The starting design was a 116-residue nanobody directed against lanosterol 14-alpha demethylase, an enzyme of sterol biosynthesis. All structures and outcomes described here were predicted by computation, and none was measured. Residues are numbered sequentially along each chain, not by an antibody scheme.

Target sequence: MLFGLLLAGQHTSSTTSAWMGFFLARDKTLQEKCYLEQKTVCGEHLPPLTYDQLKDLNLLDRCIKETLRLRPPIMTMMRMAKTPQTVAGYTIPPGHQVCVSPTVNQRLKDSWVERLDFNPDRYLQDNPASGEKFAYVPFGAGRHRCIGENFAYVQIKTIWSTMLRLYEFDLIDGYFPTVNYTTMIHTPENPVIRYKRRSK

Starting nanobody: EVQLVESGGGLVQAGGSLGLSCSASGLTFSNYVMGWYRQAPGKQREFVARISPDGKTDYADTVKGRFTISRDNAKNTVYLQMNSLKPEDTAVYYCSSYRINEPDYWGQGTLVTVSS

Backbone model:
């Protein structure tokens, strides 16, 4: 079980990095803000980031959180009812499977304003999901945000801080990938993107 | 290591004013959302005010128009100016900093007592 979780974690980081790249390529203003954030954190001449400075890339962190909202790595969580369970007036017999989808919770119109928009600024306010506790569950319920520093967050920030200081990214003729549903991990179909080296 | 140190708390008469400050170190202050929370005896800690890196402010309804949050990025300091104080404003006031929409770091707190 733990070995399988570690392997899924590596694929999750790679997949989340790919999706975030497409979201940033689609929003050039936001992409530029993520680039300029590095100058604020480590200086105008972009010296190498220290680990402490990497933690200060707060806009990039919000972009990762928003990527995970719209493209959670796990689509469905399944449990088997061991005893009769009553939900919304219906009794679920023992032996039946119960499914939860983070993709649904993270897009509910009753919880999220502009639910399909990629907007990392939503996390600068209190209660971005109208106070609903289970509205944001990309890895399931009960995750602690800041203290449980996710290994994936560190990997994605390292990748994208480096990529953004070296390159500018654009969509190819507006192409934003569809989701590959043939595996447990949400991957982009035909992931092609335009890039060019930044002028310094 | 991140450190947040509050100052300026004390005893004040109802209707009076008090200014709090919070000095921050160990973080890139200008890139953080900074905020103030308070905890009255027997109550849960509650949001008071926050200020984003670009200066946008947000206030709890109970303090709007009376409290003003501000920041000085050159001094790594966030301020809370509290005017028209009421006895129900009596609480320990905590400075906080955020990476995402909830606080990551907290100060030790400074006590504000508003006498009637």
């Amino acid at each position: 079980m733990l070995f399988g979780l570690l392997l899924a974690g590596q694929h999750t980081s790679s997949t989340t990095s790919a999706w975030m790249g497409f979201f940033l390529a689609r929003d050039k203003t936001l992409q530029e803000k993520c680039y300029l954030e590095q100058k604020t954190v480590c200086g105008e001449h972009l010296p190498p980031l220290t680990y402490d400075q990497l933690k200060d890339l707060n806009l990039l962190d919000r972009c990762i959180k928003e990527t995970l909202r719209l493209r959670p790595p796990i689509m469905t969580m399944m449990r088997m009812a061991k005893t009769p369970q009553t939900v919304a007036g219906y009794t679920i017999p023992p032996g039946h499977q119960v499914c939860v989808s983070p993709t649904v919770n993270q897009r509910l119109k009753d919880s999220w304003v502009e639910r399909l928009d990629f907007n990392p600024d939503r996390y600068l306010q209190d209660n971005p999901a109208s106070g609903e506790k289970f509205a944001y569950v990309p890895f399931g319920a009960g995750r602690h945000r800041c203290i449980g520093e996710n290994f994936a967050y560190v990997q994605i920030k390292t990748i994208w801080s480096t990529m953004l200081r070296l390159y500018e990214f654009d969509l190819i003729d507006g192409y934003f990938p569809t989701v590959n549903y043939t595996t447990m991990i949400h991957t982009p179909e035909n992931p092609v993107i335009r890039y060019k080296r930044r002028s310094k | 290591e991140v450190q947040l140190v509050e100052s300026g708390g004390g005893l004040v008469q109802a209707g009076g004013s008090l200014g709090l400050s919070c000095s921050a170190s160990g973080l890139t202050f200008s890139n953080y959302v900074m905020g103030w929370y308070r905890q009255a005896p027997g109550k849960q800690r509650e949001f008071v005010a926050r200020i984003s890196p670009d200066g946008k402010t947000d206030y709890a309804d109970t303090v709007k128009g009376r409290f003003t949050i501000s920041r000085d990025n050159a001094k790594n300091t966030v301020y809370l100016q509290m005017n028209s104080l009421k006895p129900e404003d009596t609480a320990v006031y905590y400075c906080s900093s955020y990476r995402i929409n909830e606080p990551d770091y907290w100060g030790q707190g400074t006590l504000v007592t508003v006498s009637s």

The nanobody sat on a charged, largely helical surface. In CDR1, Thr28 lay against the target's Thr40 and Val41, while Thr28, Asn31 and Tyr32 all hydrogen-bonded to the target's Asp56. In CDR2, Arg50 formed a salt bridge with Asp126 in a target loop. In CDR3, Ile100 rested on the target's Asp61, Lys65 and Tyr123, Asn101 made a backbone hydrogen bond with that tyrosine, and Glu102 paired with the target's Arg145. Each mutant was made from, and compared with, the best design so far, called the reference.

## Leu27Pro, Ser30Ala and Ile100Val

This mutant, altered in CDR1 and CDR3, ranked lower than the starting design. Leu27 and Ser30 had only grazed the target's Asp56 and Thr40, respectively, whereas Ile100 had been well seated. Valine shortened that side chain and proline restricted the CDR1 backbone, but no reliable pose emerged, and no single substitution could be blamed.

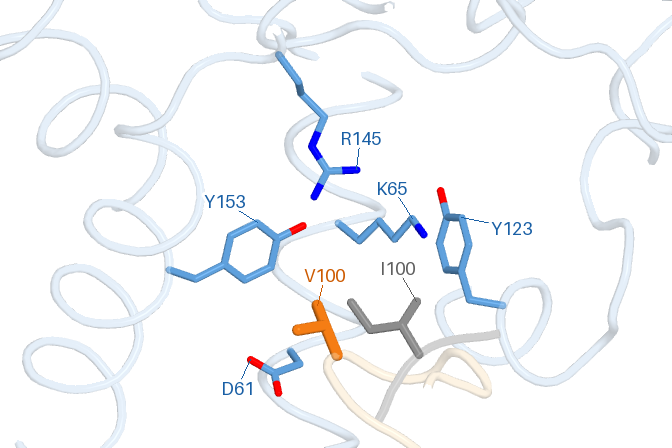
Ile100Val near the target's Asp61, Lys65 and Tyr123, with the old side chain gray, the new one orange and target residues blue. Throughout, dashed lines are the polar contacts of just the one model drawn; some don't hold up in repeat predictions, and the text doesn't count them.

## Leu27Ala

With Leu27Ala alone, the modelled interface deteriorated. The mutant could not be placed with confidence, a result that leucine's faint contact with the target's Asp56 did not explain. The larger side chain may have helped hold CDR1 in shape.

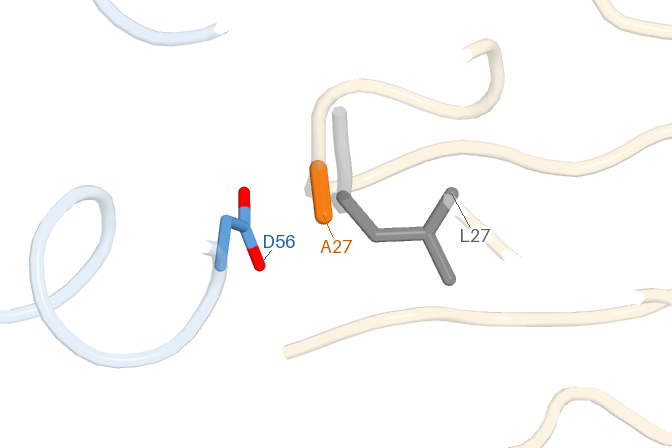
Leu27Ala, overlaid on the reference pose, beside the target's Asp56.

## Arg99Asn

Arg99Asn, in CDR3, ranked lower. The arginine had leaned on the target's Asn58 while sitting near the like charge of Lys157. Asparagine removed that charge but also much of the side chain's reach, and the pose became uncertain. Any repulsion was apparently outweighed by what arginine contributed.

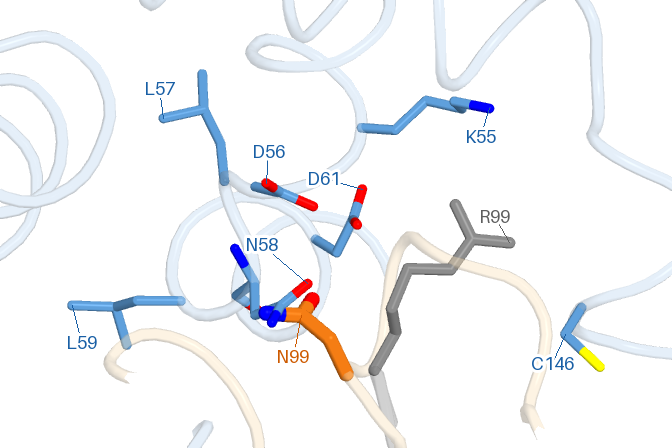
Arg99Asn, overlaid on the reference pose, near the target's Lys55, Asn58 and Asp61.

## Asn31Phe

The modelled interface deteriorated when Asn31Phe was introduced into CDR1. Asparagine had hydrogen-bonded to the target's Glu37 and the backbone of Asp56, and through its own backbone to Asn58. Phenylalanine offered no side-chain hydrogen bonds and was probably too bulky for this polar spot; no dependable pose was found.

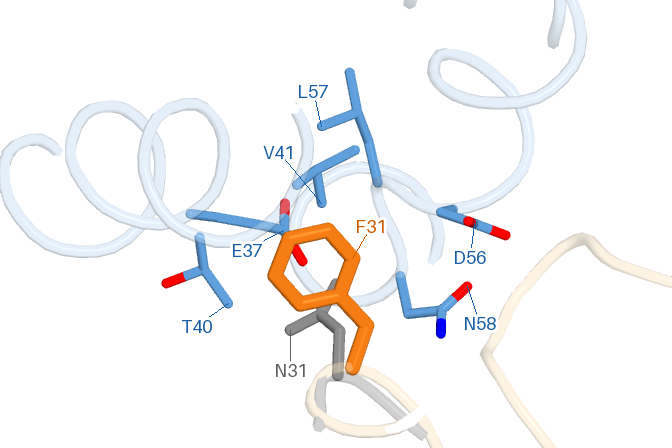
Asn31Phe, overlaid on the reference pose, near the target's Glu37, Asp56 and Asn58.

## Leu27Pro, Ile100Thr and Asp104Asn

Together, these substitutions ranked lower and left the placement unresolved. Threonine put a smaller, polar group where Ile100 had met the target's Asp61, Lys65 and Tyr123. Leu27 had been peripheral, and Asp104 in CDR3 had lacked any consistent target contact. Their separate effects could not be read from this mutant.

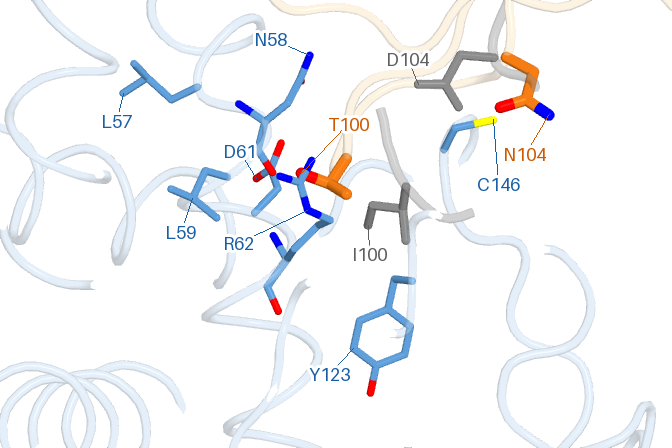
Ile100Thr and Asp104Asn, overlaid on the reference pose, near the target's Asp61, Arg62 and Tyr123.

## Ile100Leu

Ile100Leu improved the modelled interface greatly and became the reference. Leucine kept the contacts with the target's Asp61 and Lys65 and exchanged Tyr123 for Arg62 and Tyr153. It is isoleucine's size but branches one carbon farther out, which probably fitted better between the aromatic ring and the hydrocarbon stems of the charged residues.

The binder's other residues adjusted too. Tyr32 gained contact with the target's Asn58 as Arg99 lost it, Arg50 bonded to the backbone of the target's Gln125, and Asn101 gave up its backbone bond to the target's Tyr123.

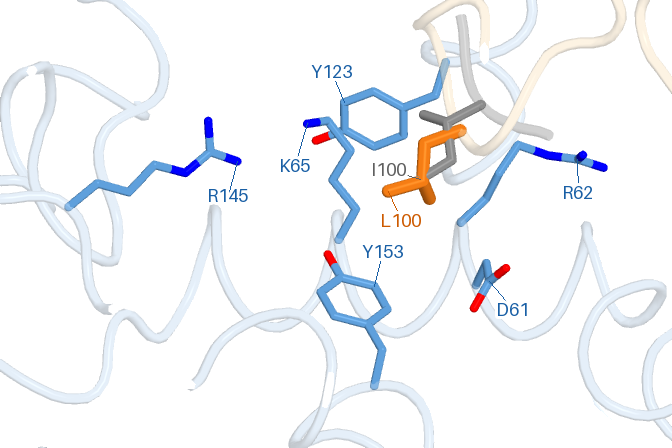
Ile100Leu among the target's Asp61, Arg62, Lys65, Tyr123 and Tyr153.

## Pro53Thr

The CDR2 mutant Pro53Thr ranked far below the new reference. Proline had merely brushed the target's Leu124, so lost contact hardly accounted for the failure to find a convincing pose. Its ring restrains the backbone and may have kept CDR2 in a useful conformation.

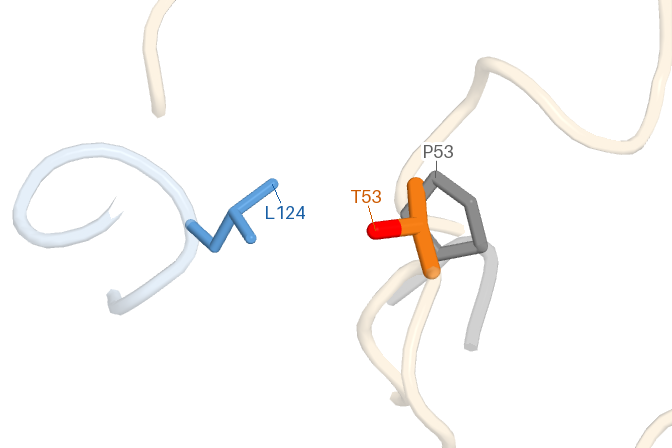
Pro53Thr beside the target's Leu124.

## Leu100Gly

Leu100Gly made the modelled interface deteriorate sharply, and the mutant had no trustworthy placement. Glycine removed the whole side chain that had nestled among the target's Asp61, Arg62, Lys65 and Tyr153. It presumably left that space empty while making CDR3 more flexible.

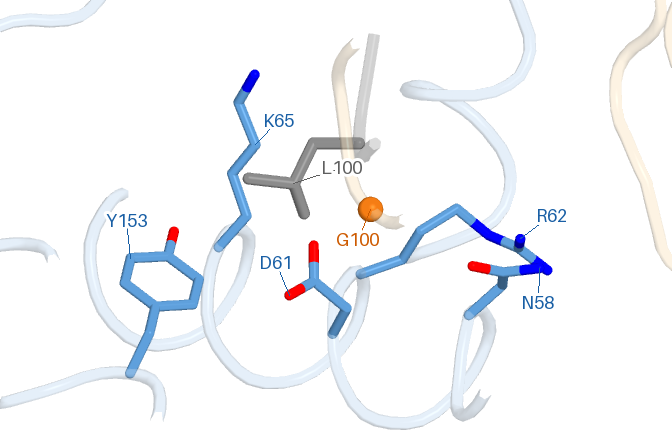
Leu100Gly near the target's Asp61, Arg62, Lys65 and Tyr153.

## Asp58Gly, Asn101Tyr and Tyr105Arg

This combination ranked much lower. The binder's Asp58, in CDR2, had been at the fringe of the target's Asp126. In CDR3, Asn101 had hydrogen-bonded to the target's Lys65 and touched Tyr123, and Tyr105 had bonded to the target's Lys55. Added bulk at 101 or a positive charge near Lys55 might have been unfavorable, but the pose was too uncertain to tell.

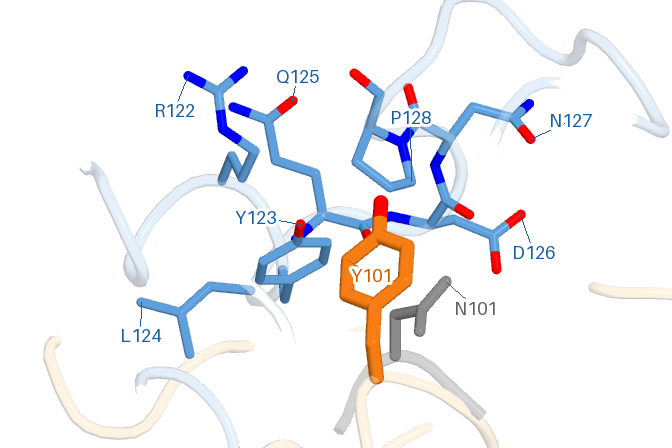
Asn101Tyr, overlaid on the reference pose, along the target's stretch from Tyr123 to Pro128.

## Arg99Leu

A large deterioration of the modelled interface followed Arg99Leu. In this reference, arginine formed a salt bridge with the target's Asp61, although it remained near Lys157. Leucine could supply neither charge nor side-chain hydrogen bonds, and no clear pose resulted. As with asparagine, removing the like charge did not appear to repay the loss.

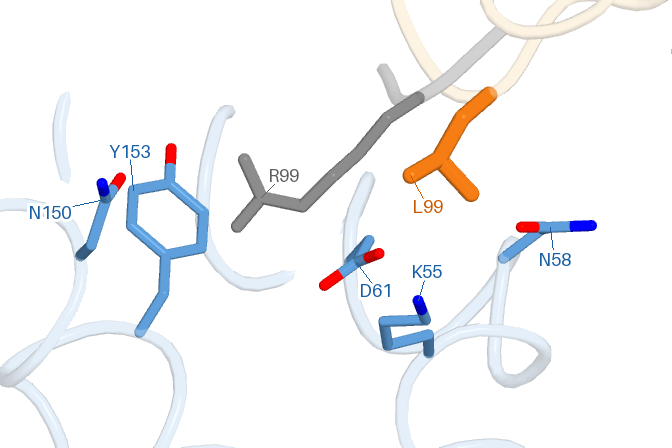
Arg99Leu near the target's Lys55, Asn58 and Asp61.

## Asn31Thr

Asn31Thr ranked higher and was carried forward alongside Leu100. Threonine preserved the hydrogen bond to the backbone of the target's Asp56 and the backbone bond to Asn58, and it added a side-chain bond to Asn58. The bond to the target's Glu37 disappeared, as did Arg50's bond to the backbone of the target's Gln125. A compact hydroxyl-bearing residue seemed to suit this site better than the longer amide.

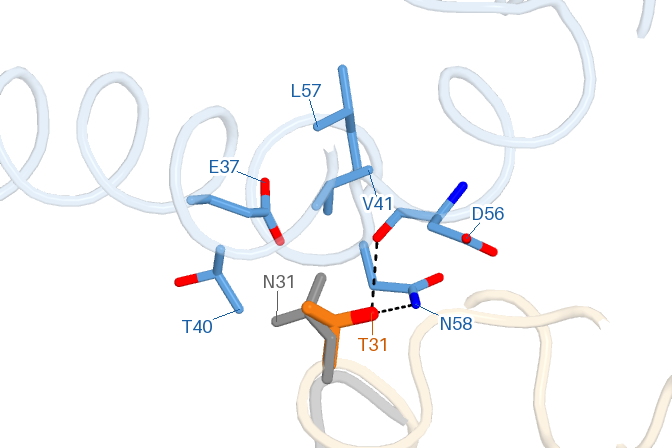
Asn31Thr near the target's Glu37, Asp56 and Asn58.

## Pro53Glu

With Pro53Glu, the modelled interface deteriorated markedly. Glutamate replaced proline's light touch on the target's Leu124 with a salt bridge to Arg62, so the contacts alone did not explain the result. Threonine had also fared poorly here, again suggesting that proline's shape mattered more than an extra polar interaction.

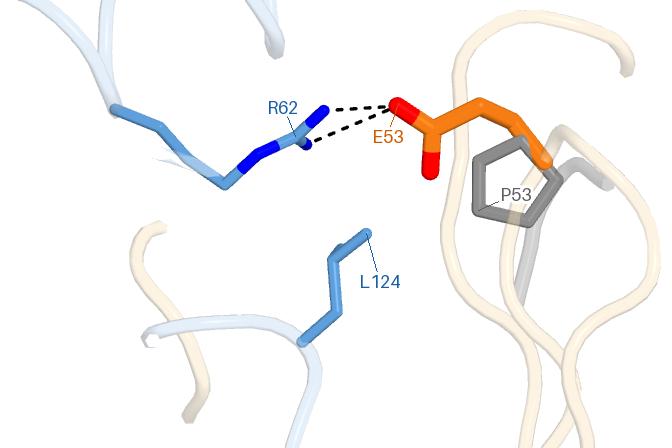
Pro53Glu near the target's Arg62 and Leu124.

## Arg50Ile, Arg99Tyr and Leu100Ile

The mutant carrying these substitutions ranked lower. Ile50 lost arginine's salt bridge to the target's Asp126 and only skimmed Leu124 and Gln125. Tyr99 lay against the target's Lys55 instead of hydrogen-bonding to Asn150, as Arg99 had in this reference. Ile100 retained only the target's Tyr153 from leucine's neighbors. The return to isoleucine probably contributed, given the earlier single substitution, but each position had given something up.

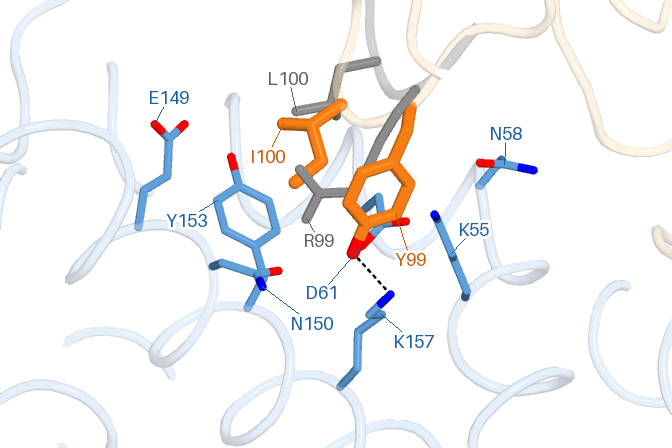
Leu100Ile and Arg99Tyr near the target's Lys55, Asp61, Asn150 and Tyr153.

## Leu100Lys

Leu100Lys ranked far lower. Lysine formed a salt bridge with the target's Asp61 and still touched Lys65, but lost Arg62 and Tyr153. The binder's Arg99 also shifted toward the target's Asn58 and away from Lys157. Although lined with charged residues, the site seemed to favor a branched nonpolar occupant, and the target's Arg62 and Lys65 may have opposed another positive charge.

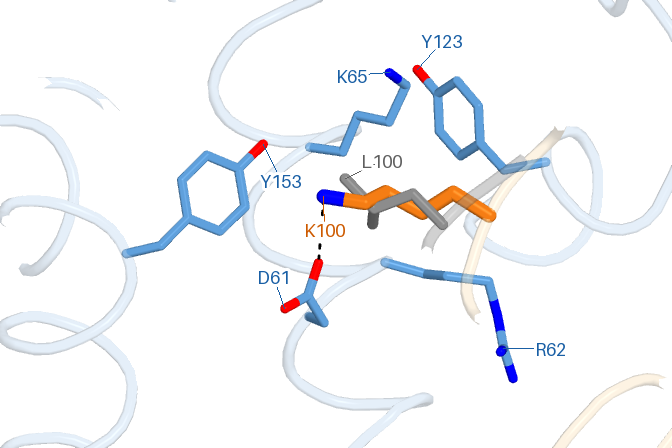
Leu100Lys among the target's Asp61, Arg62, Lys65 and Tyr153.

## Thr31Lys

The modelled interface deteriorated severely with Thr31Lys, and the nanobody could not be reliably positioned. Threonine had bonded at short range to the target's Asn58 and the backbone of Asp56. Lysine's charge might have complemented the nearby acidic residues, but its chain was probably too long to reproduce that geometry.

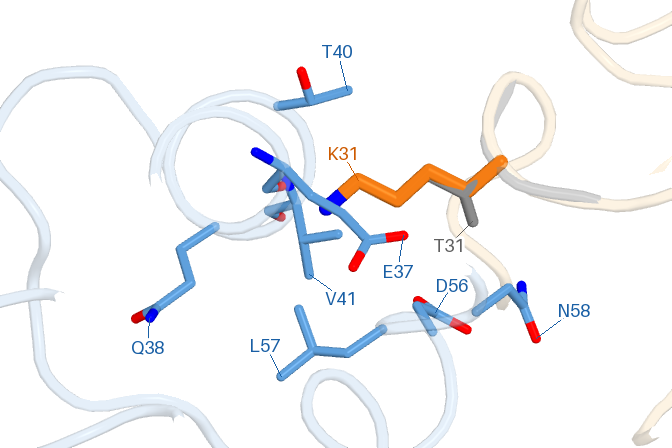
Thr31Lys, overlaid on the reference pose, near the target's Glu37, Asp56 and Asn58.

## Thr28Ala, Thr31Arg and Arg99Lys

These substitutions together ranked far lower, with no credible pose. Alanine removed the hydroxyl of Thr28, which had bonded to the target's Asp56 while resting on Thr40 and Val41. Arginine put another long side chain in place of Thr31, and Lys99 kept the charge but not the guanidinium group of the arginine that had bonded to the target's Asn150. The result agreed with a size limit at 31 without isolating it.

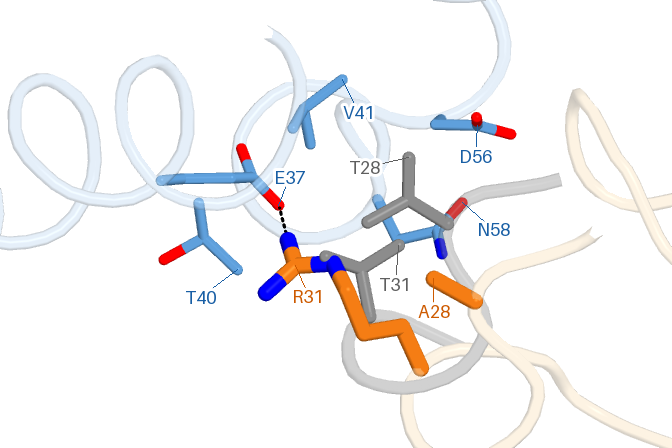
Thr31Arg and Thr28Ala near the target's Thr40, Val41, Asp56 and Asn58.

## Val33Glu, Asp58His and Tyr105Ser

This combination improved the modelled interface and became the reference. In CDR1, Glu33 lay against the target's Leu124, which valine had scarcely reached. The binder's Asp58 had faced the like charge of the target's Asp126; histidine removed that pairing, contacted Gln125 and Asp126, and hydrogen-bonded to the backbone of Leu124. Ser105 had no persistent contact, whereas tyrosine had grazed the target's Lys55.

Elsewhere, Pro53 settled against the target's Leu124, while Arg50 and Arg99 bonded to the target backbone at Gln125 and Lys55, respectively. A closer fit to the target's Leu124 and the adjoining loop was a plausible explanation, though no substitution could be credited alone.

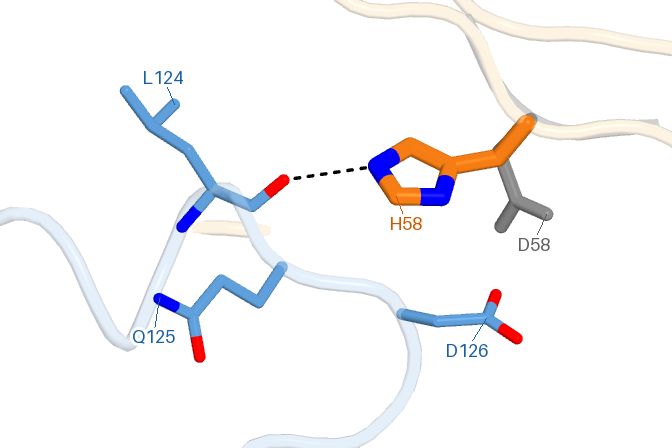
Asp58His beside the target's Leu124, Gln125 and Asp126.

## Arg99Tyr

Made on its own, Arg99Tyr ranked lower, and the reference was kept. Tyrosine still touched the target's Lys55 and replaced the like-charge encounter with Lys157 by a hydrogen bond. However, it lost arginine's salt bridge to Asp61 and its bond to the Lys55 backbone. The binder's Asp104 gained a salt bridge with the target's Lys55, but Leu100 lost its backbone bond to the target's Lys65. Arginine's combination of reach, charge and hydrogen bonding again appeared to be worth more.

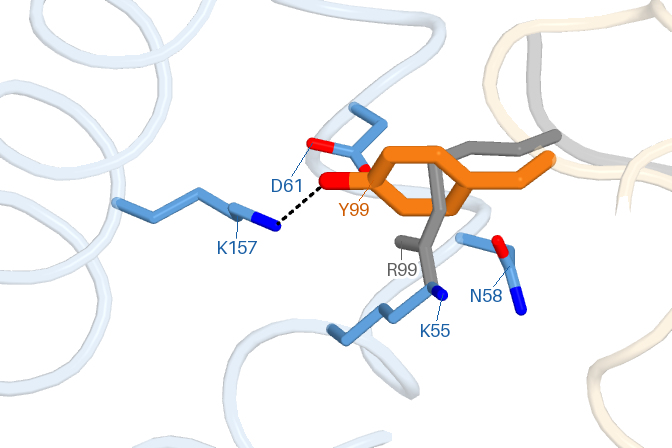
Arg99Tyr near the target's Lys55, Asp61 and Lys157.

## What the predictions favor

The best design carried Asn31Thr, Val33Glu, Asp58His, Ile100Leu and Tyr105Ser. It ranked far higher than the start, although its predicted interface was only moderately confident.

Final nanobody: EVQLVESGGGLVQAGGSLGLSCSASGLTFSTYEMGWYRQAPGKQREFVARISPDGKTHYADTVKGRFTISRDNAKNTVYLQMNSLKPEDTAVYYCSSYRLNEPDSWGQGTLVTVSS

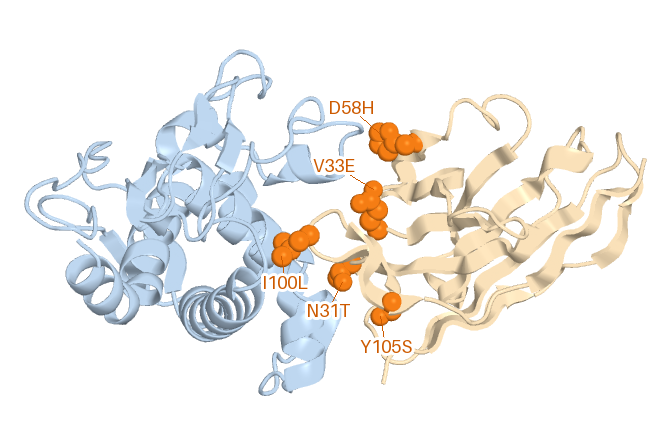
The whole final complex, with the target pale blue, the nanobody pale orange and side chains that differ from the start as orange spheres.

Against the target's helical face, the predictions favor leucine at binder position 100, beside Asp61, Lys65 and Tyr153, and arginine at 99, within reach of Lys55 and Asp61. Around the target's Asp56 and Asn58, they favor a small hydrogen-bonding residue at 31, with threonine the best tried. The binder's Thr28 and Tyr32 also held this patch, though neither was tested alone. Along the target's stretch from Leu124 to Asp126, the best arrangement retained Arg50 and Pro53 and added Glu33 and His58, which were supported only as a group with Ser105.

The predictions argue against bulky or long side chains at 31, against glycine or lysine at 100, and against replacing Arg99 merely to relieve a nearby like charge. They also caution against changing Leu27 or Pro53, whose modest contacts understated their apparent importance. Even on this charged surface, a new salt bridge is not expected to help if it costs a well-fitted side chain.